Client: Which surface does this nanobody cover? Its target is a DUF3783 domain-containing protein from Clostridium.

Target sequence: MVDKKVLLAYGLANKDLNILKTFNKEYIIVKDNMIGTKIENLINEVEILPSEKSIPKEKIILINGYSNKEVDVLIKIIRGAMGKRVIIAVITENSNSWTFDYLATEHLIKERDWYKKNNK

Starting nanobody: DVQLVESGGGSVQAGGSLRLSCAASGKTYIIRIMGWFRQAPGKEREGVAAGSRSDGSTYYADSVKGRFTVSLDNAENTVYLQMNSLKPEDTALYYCAAKYSSVSVNLAKGLYNYWGQGTQVTVSS

Structure prediction before any mutation:
């Protein structure tokens, strides 16, 4: 089931959520109370675990099940429509066993912030 | 910053082999994934192979599986591409690329942060 073509979206304001709806792609909205759930379970919409955890406010779109060429097209569309501040990543077998909050905090946000700090 | 310098390109006959190298310099500790892309005249740059400095995992384009091997020397901040059984369609400018995100070993060029200048590989029939 890791081959399911789907976008996981977190932290989009109403403007960006309306833009996402125009892409005509399958998507799942990851709500704050879902961030403790494994990525693979979010994708398959099973075993969604309630969570009281929080993560920094970021716009995150995770891409699952698309080819590399399709991902490059999606990146251009997302950045063109929502701007470059949206964190975009691809889900793999290694990352799909992580919880959303772990992926977001320990990899996406931390690694982006470390890159910005060191690339001045 | 980070700089990537490719070497090892050249001309070979079909069926031959070449080994490409790419040395990273500067703030190399921010790089998590290194890989290879290529661009033939009139075509878009496409992914060839990539590897993770973190867990050693690799990813290959279908067109090169079984013929090309990517490997990393983390102590020397260097990525290699061993190209065997070369075909005329492998003719291209080969680019080294790197990214700071460890989340996925992939060949989506839009996710790569650093790029080299390229080294030419020409395979004659």
């Amino acid at each position: 089931m890791v081959d399911k073509k789907v976008l996981l979206a977190y932290g989009l304001a109403n403007k960006d959520l309306n833009i996402l709806k125009t892409f005509n792609k399958e998507y799942i909205i990851v709500k704050d109370n879902m961030i403790g759930t494994k990525i693979e379970n979010l994708i398959n919409e099973v075993e969604i675990l309630p969570s009281e955890k929080s993560i920094p406010k970021e716009k995150i779109i995770l891409i699952n099940g698309y080819s590399n060429k399709e991902v490059d097209v999606l990146i251009k569309i997302i950045r063109g429509a929502m701007g470059k501040r949206v964190i975009i990543a691809v889900i793999t077998e290694n990352s799909n066993s992580w919880t959303f909050d772990y992926l977001a905090t320990e990899h996406l946000i931390k690694e982006r912030d470390w890159y910005k700090k060191n690339n001045k | 910053d980070v700089q990537l310098v490719e070497s090892g390109g050249g001309s070979v006959q079909a069926g031959g082999s070449l080994r490409l190298s790419c040395a990273a310099s500067g703030k190399t500790y921010i790089i998590r994934i290194m890989g290879w892309f290529r661009q033939a005249p009139g075509k878009e740059r496409e992914g060839v192979a990539a590897g993770s400095r973190s867990d050693g995992s690799t990813y290959y384009a279908d067109s090169v599986k079984g013929r090309f091997t990517v490997s990393l020397d983390n102590a020397e901040n260097t990525v290699y591409l061993q190209m065997n059984s070369l075909k005329p369609e492998d003719t291209a400018l080969y680019y080294c690329a790197a990214k700071y995100s460890s989340v996925s070993v992939n060949l989506a060029k839009g996710l790569y942060n650093y790029w080299g200048q390229g080294t030419q590989v020409t395979v004659s029939s």

Consultant: A mostly helical one. CDR3 reaches from the target helix bearing Asn68 and Asp72, across a strand at Val90, to the helical stretch from Leu103 to Tyr115. CDR1 lies against the target's Trp114 and Asn118. Numbering is sequential along each chain, with no antibody scheme. However plausible they seem, these structures and binding effects are computed, not measured.

Client: What does S102V do in CDR3?

Consultant: Predicted affinity falls sharply. The binder's Ser102 hydrogen-bonds to target His107 and Glu111, and with valine no reliable complex emerges. Losing the hydroxyl and adding a branched side chain could both be responsible.

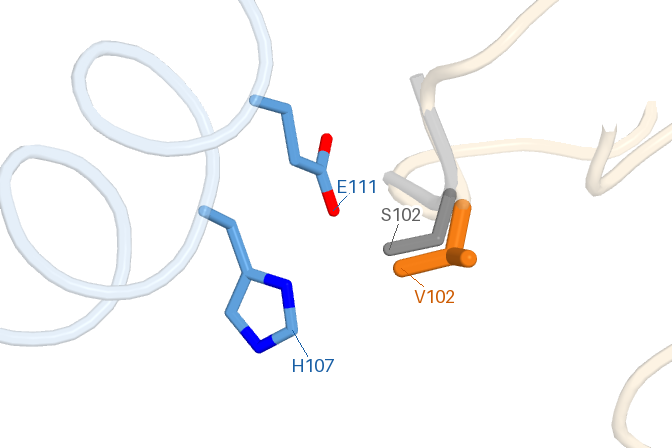
S102V beside target His107 and Glu111, with the old side chain gray, the new one orange and target residues blue. Here and below, any dashes link polar atoms that lie close in one sampled model; some don't hold up in repeat predictions, and the text doesn't count them.

Client: And Y100F together with V103I, in the same loop?

Consultant: The pair ranks far lower than the start. Binder Tyr100 rests against target Glu111, Arg112 and Tyr115, and binder Val103 against Leu103 and Leu108. With a hydroxyl removed and a carbon added, the nanobody has no dependable placement, and this step cannot separate the effects.

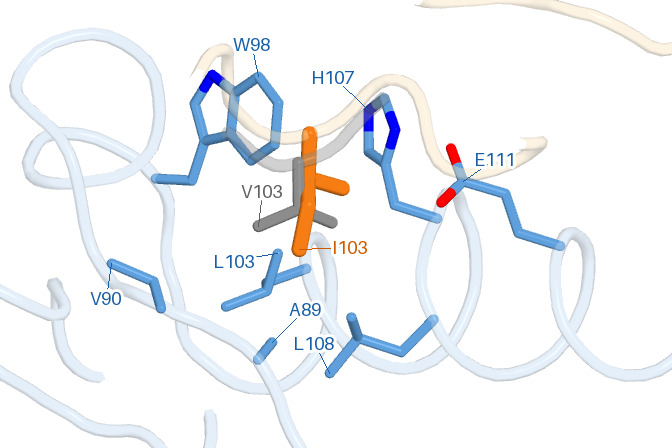
V103I among target Val90, Trp98, Leu103, His107 and Leu108.

Client: What about S101G?

Consultant: It ranks lower. Serine and glycine alike only graze target Glu111, and the backbone of binder Val103 even gains a hydrogen bond to target Thr92. The contacts don't explain the loss, though glycine may loosen the loop.

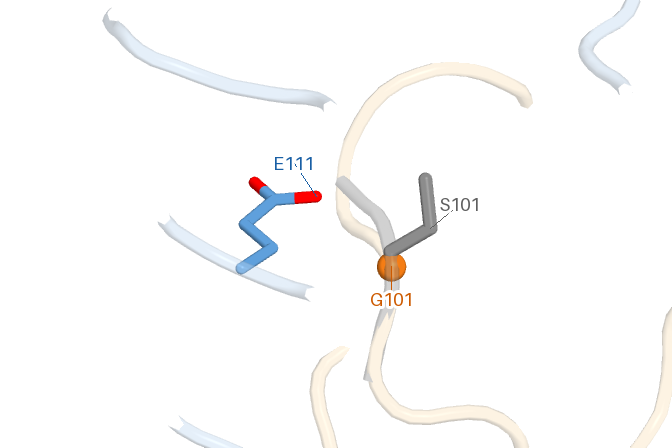
S101G near target Glu111.

Client: How does N113Q fare, late in CDR3?

Consultant: Predicted affinity rises, making this the best design so far. Binder Asn113 has no lasting contact, whereas glutamine lies against target Tyr115, probably thanks to its extra methylene. Binder Ser104 also gains a hydrogen bond to the backbone of target Val90.

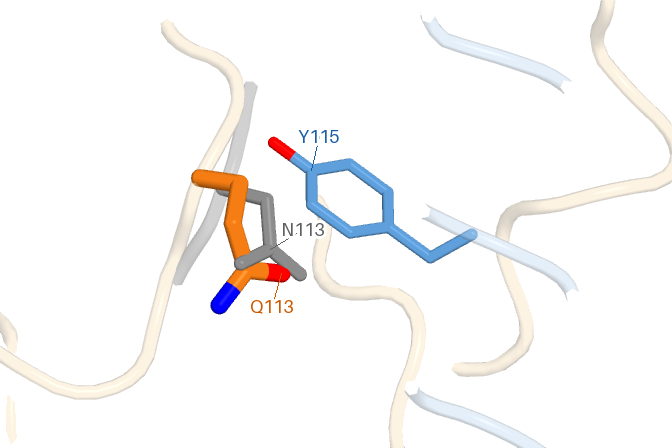
N113Q beside target Tyr115.

Client: With Gln113 kept, what does Y100A do?

Consultant: The modelled interaction gets much weaker, and no credible binding mode remains. A methyl group presumably cannot replace the broad ring that covers target Glu111, Arg112 and Tyr115.

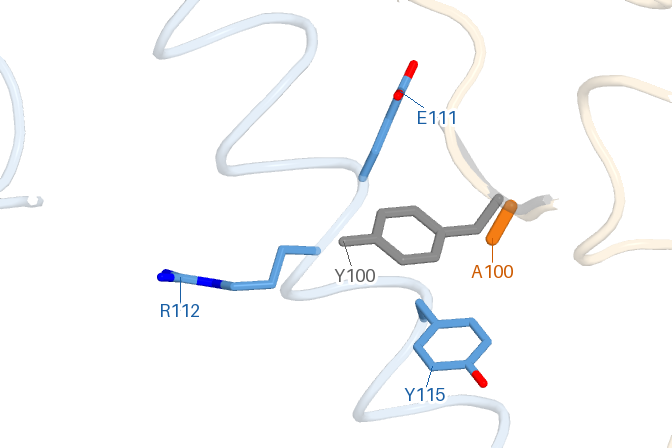
Y100A with target Glu111, Arg112 and Tyr115.

Client: What happens with G110E in CDR3?

Consultant: It is predicted to be severely damaging. The backbone of binder Gly110 hydrogen-bonds to target Asp72 and Arg79, and the variant cannot be placed with confidence. Glutamate probably crowds this close approach and brings a negative charge near the target's aspartate.

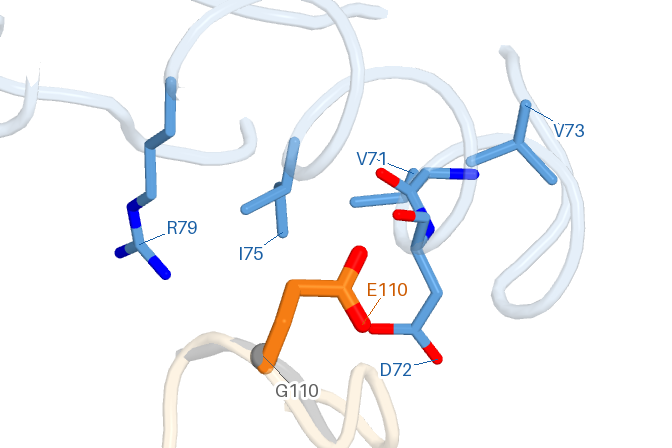
G110E laid onto the earlier pose, near target Asp72, Ile75 and Arg79.

Client: And V103I by itself?

Consultant: Predicted affinity decreases. Isoleucine keeps valine's contacts with target Leu103, His107 and Leu108, adding Trp98 and a backbone hydrogen bond to Thr92. However, binder Tyr114 loses its hydrogen bond to target Asn119, so the extra bulk may nudge the loop. The earlier pair fares worse, which suggests Y100F contributes there, although the backgrounds differ.

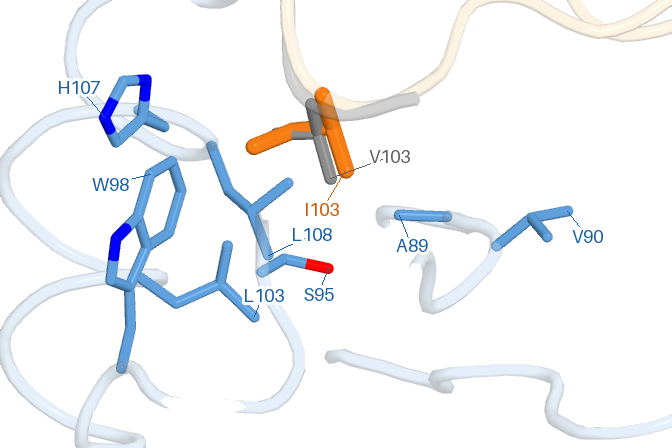
V103I surrounded by target Trp98, Leu103, His107 and Leu108.

Client: In CDR1, what comes of Y29F with R32K?

Consultant: The modelled interaction gets stronger, and both substitutions carry forward. Binder Phe29 still lies against target Trp114 and Asn118, without tyrosine's hydrogen bond to the latter, so that bond seems dispensable. Binder Arg32 brushes target Trp114, while lysine brushes Glu111, where its positive charge might help. Neither substitution can take the credit alone.

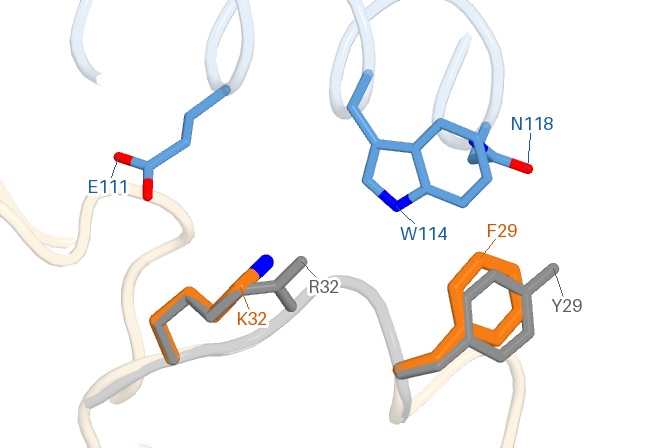
Y29F and R32K with target Glu111, Trp114 and Asn118.

Client: What does S102Y give?

Consultant: It ranks far below the best design so far, with no trustworthy complex. Tyrosine has a hydroxyl, but at the end of a large ring. Serine's snug fit beside target His107 and Glu111 therefore seems to depend on size too.

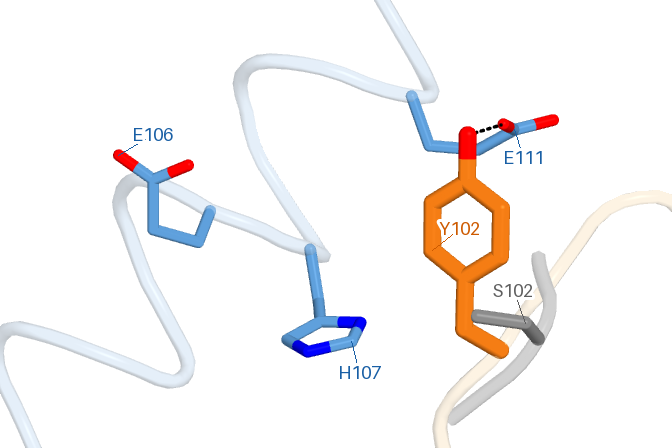
S102Y near target Glu106, His107 and Glu111.

Client: How about D55G in CDR2?

Consultant: Predicted affinity increases, and the glycine is kept. By this step binder Asp55 only skims target Asn94, and glycine makes no persistent contact. The contacts leave the gain unexplained, though removing a poorly paired charge at the rim could help.

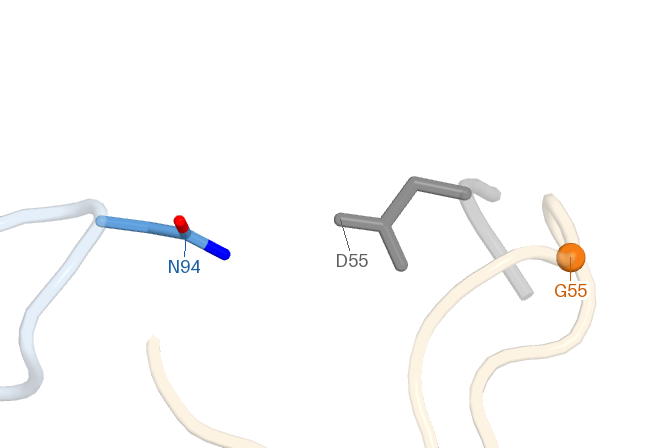
D55G near target Asn94.

Client: Back in CDR3, what does L107F do?

Consultant: Predicted affinity falls steeply. Binder Leu107 rests on target Asn68 and hydrogen-bonds to it through the backbone, whereas phenylalanine holds no stable contact. The nanobody shifts, parting its Val103 from target His107 and its Ser104 from target Val90. The rigid ring may not fit the loop's bound shape.

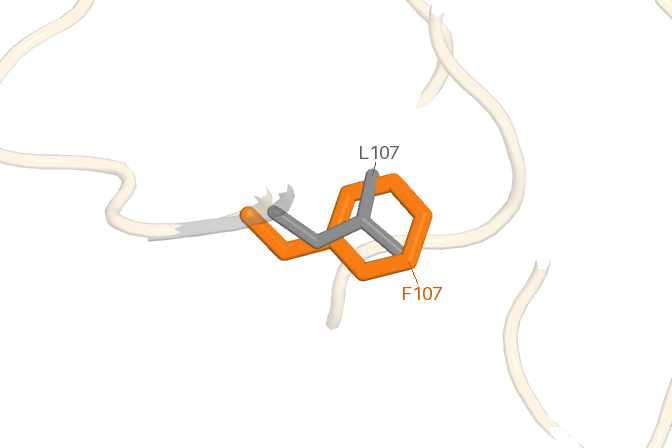
L107F with the old binder laid onto the new pose and no target residue close enough to draw.

Client: And I30N in CDR1 combined with S104V in CDR3?

Consultant: Together they rank much lower, leaving the binding mode uncertain. Binder Ile30 sits against target Tyr115 and Asn118, and binder Ser104 against Val90. Asparagine may give up nonpolar packing and valine may crowd the strand, but either or both could be at fault.

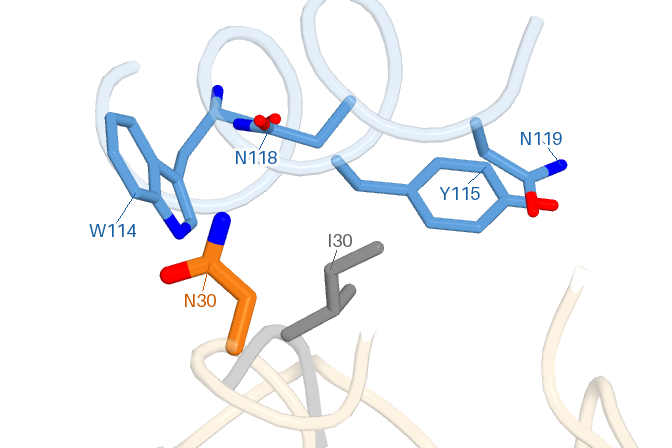
I30N laid onto the earlier pose, beside target Trp114, Tyr115, Asn118 and Asn119.

Client: What is the effect of F29W?

Consultant: The modelled interaction gets weaker. Tryptophan keeps the contact with target Trp114 but loses Asn118, while binder Tyr59 gains a hydrogen bond to target Asn68. The smaller rings of phenylalanine and tyrosine reach both Trp114 and Asn118, so their shape seems better suited.

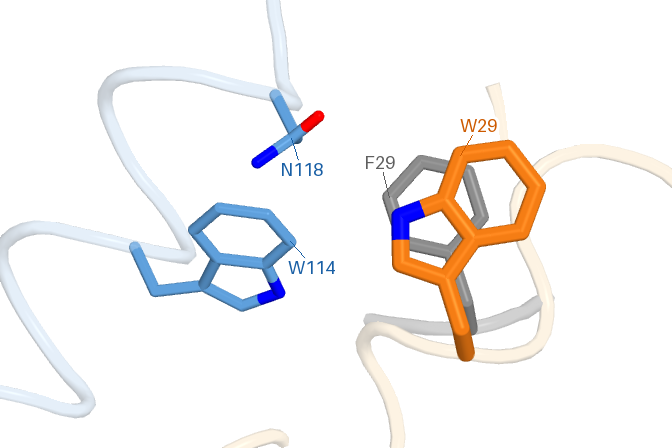
F29W beside target Trp114 and Asn118.

Client: How does A108V compare, in CDR3?

Consultant: It is predicted to be tolerated, ranking about level, so alanine stays. Binder Ala108 touches target Val71 and hydrogen-bonds through its backbone to Asn68. Valine lacks that bond but lies against target Asn68, Val71 and Asp72, perhaps an even trade.

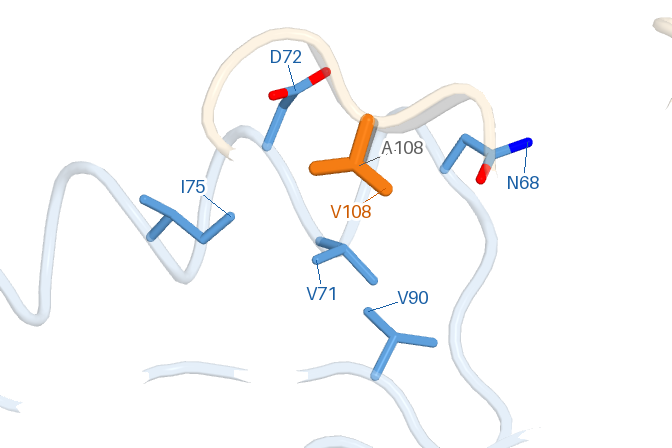
A108V with target Asn68, Val71 and Asp72.

Client: What about A108R with L111M?

Consultant: Predicted affinity decreases greatly, and no convincing arrangement appears. Binder Ala108 and Leu111 cover target Val71 and Ile75, a nonpolar patch. A long, charged arginine looks ill suited there, but flexible methionine could also pack less well than leucine, and neither substitution is isolated.

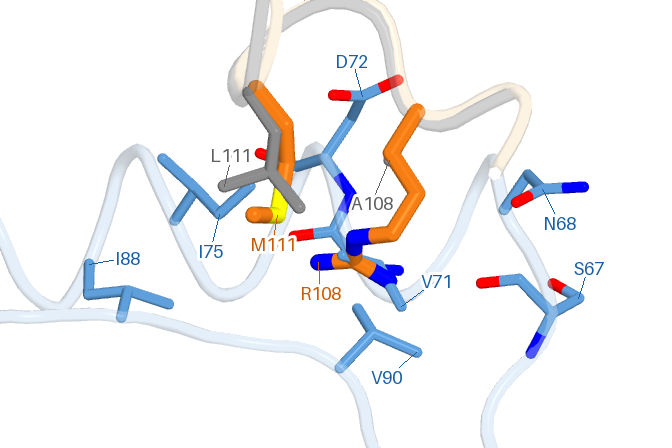
A108R and L111M laid onto the earlier pose, near target Asn68, Val71, Asp72 and Ile75.

Client: What does Y100K do?

Consultant: It is predicted to be highly damaging. Lysine could in principle pair with target Glu111, yet the nanobody finds no reliable position. Like alanine, it lacks the flat ring that this patch appears to need, and target Arg112 may repel it.

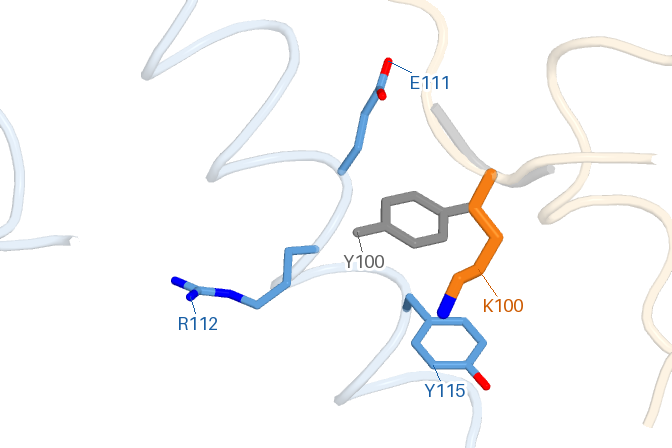
Y100K beside target Glu111, Arg112 and Tyr115.

Client: And S102R?

Consultant: It ranks far lower. Serine hydrogen-bonds to target Glu111 through side chain and backbone, while arginine yields no dependable complex despite its complementary charge. Valine, tyrosine and arginine are all larger than serine, which points to limited room.

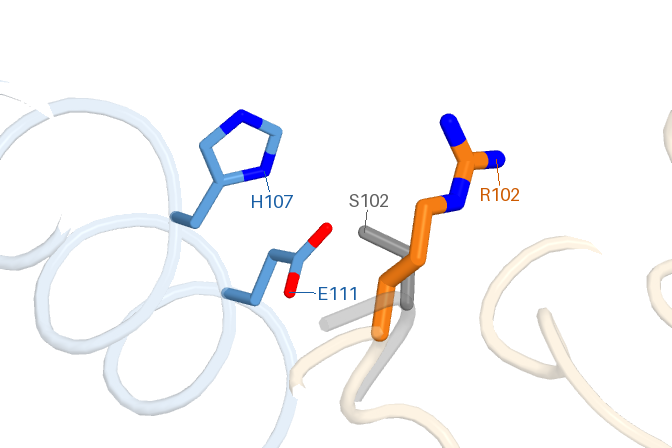
S102R laid onto the earlier pose, beside target His107 and Glu111.

Client: Which design is best overall?

Consultant: The one carrying Y29F, R32K, D55G and N113Q. It ranks far higher than the start, and its interface is confidently predicted.

Final nanobody: DVQLVESGGGSVQAGGSLRLSCAASGKTFIIKIMGWFRQAPGKEREGVAAGSRSGGSTYYADSVKGRFTVSLDNAENTVYLQMNSLKPEDTALYYCAAKYSSVSVNLAKGLYQYWGQGTQVTVSS

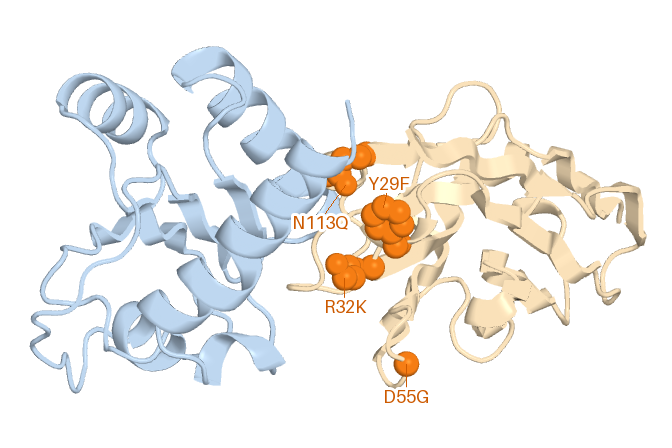
The whole final complex, with the target pale blue, the binder pale orange and side chains that differ from the start as orange spheres.

Client: So what does this target want from a binder?

Consultant: The predictions favor a closely fitted CDR3. They prefer tyrosine at binder position 100 against target Glu111, Arg112 and Tyr115, a small hydrogen-bonding serine at 102, and valine over isoleucine at 103. The binder's backbone from 107 to 110 bonds to target Asn68, Asp72 and Arg79, with leucine favored at 107, alanine or valine at 108, and glycine at 110. Binder Leu111 covers target Ile75.

The predicted gains come around that core: glutamine at binder position 113 reaching target Tyr115, glycine at 55, and Phe29 together with Lys32. The predictions argue against removing the ring at 100, putting glycine at 101, or adding bulk at 29, 102, 103, 107 or 110. Even with an opposite charge nearby, the charged side chains tried at 100, 102 and 110 sharply lower predicted affinity.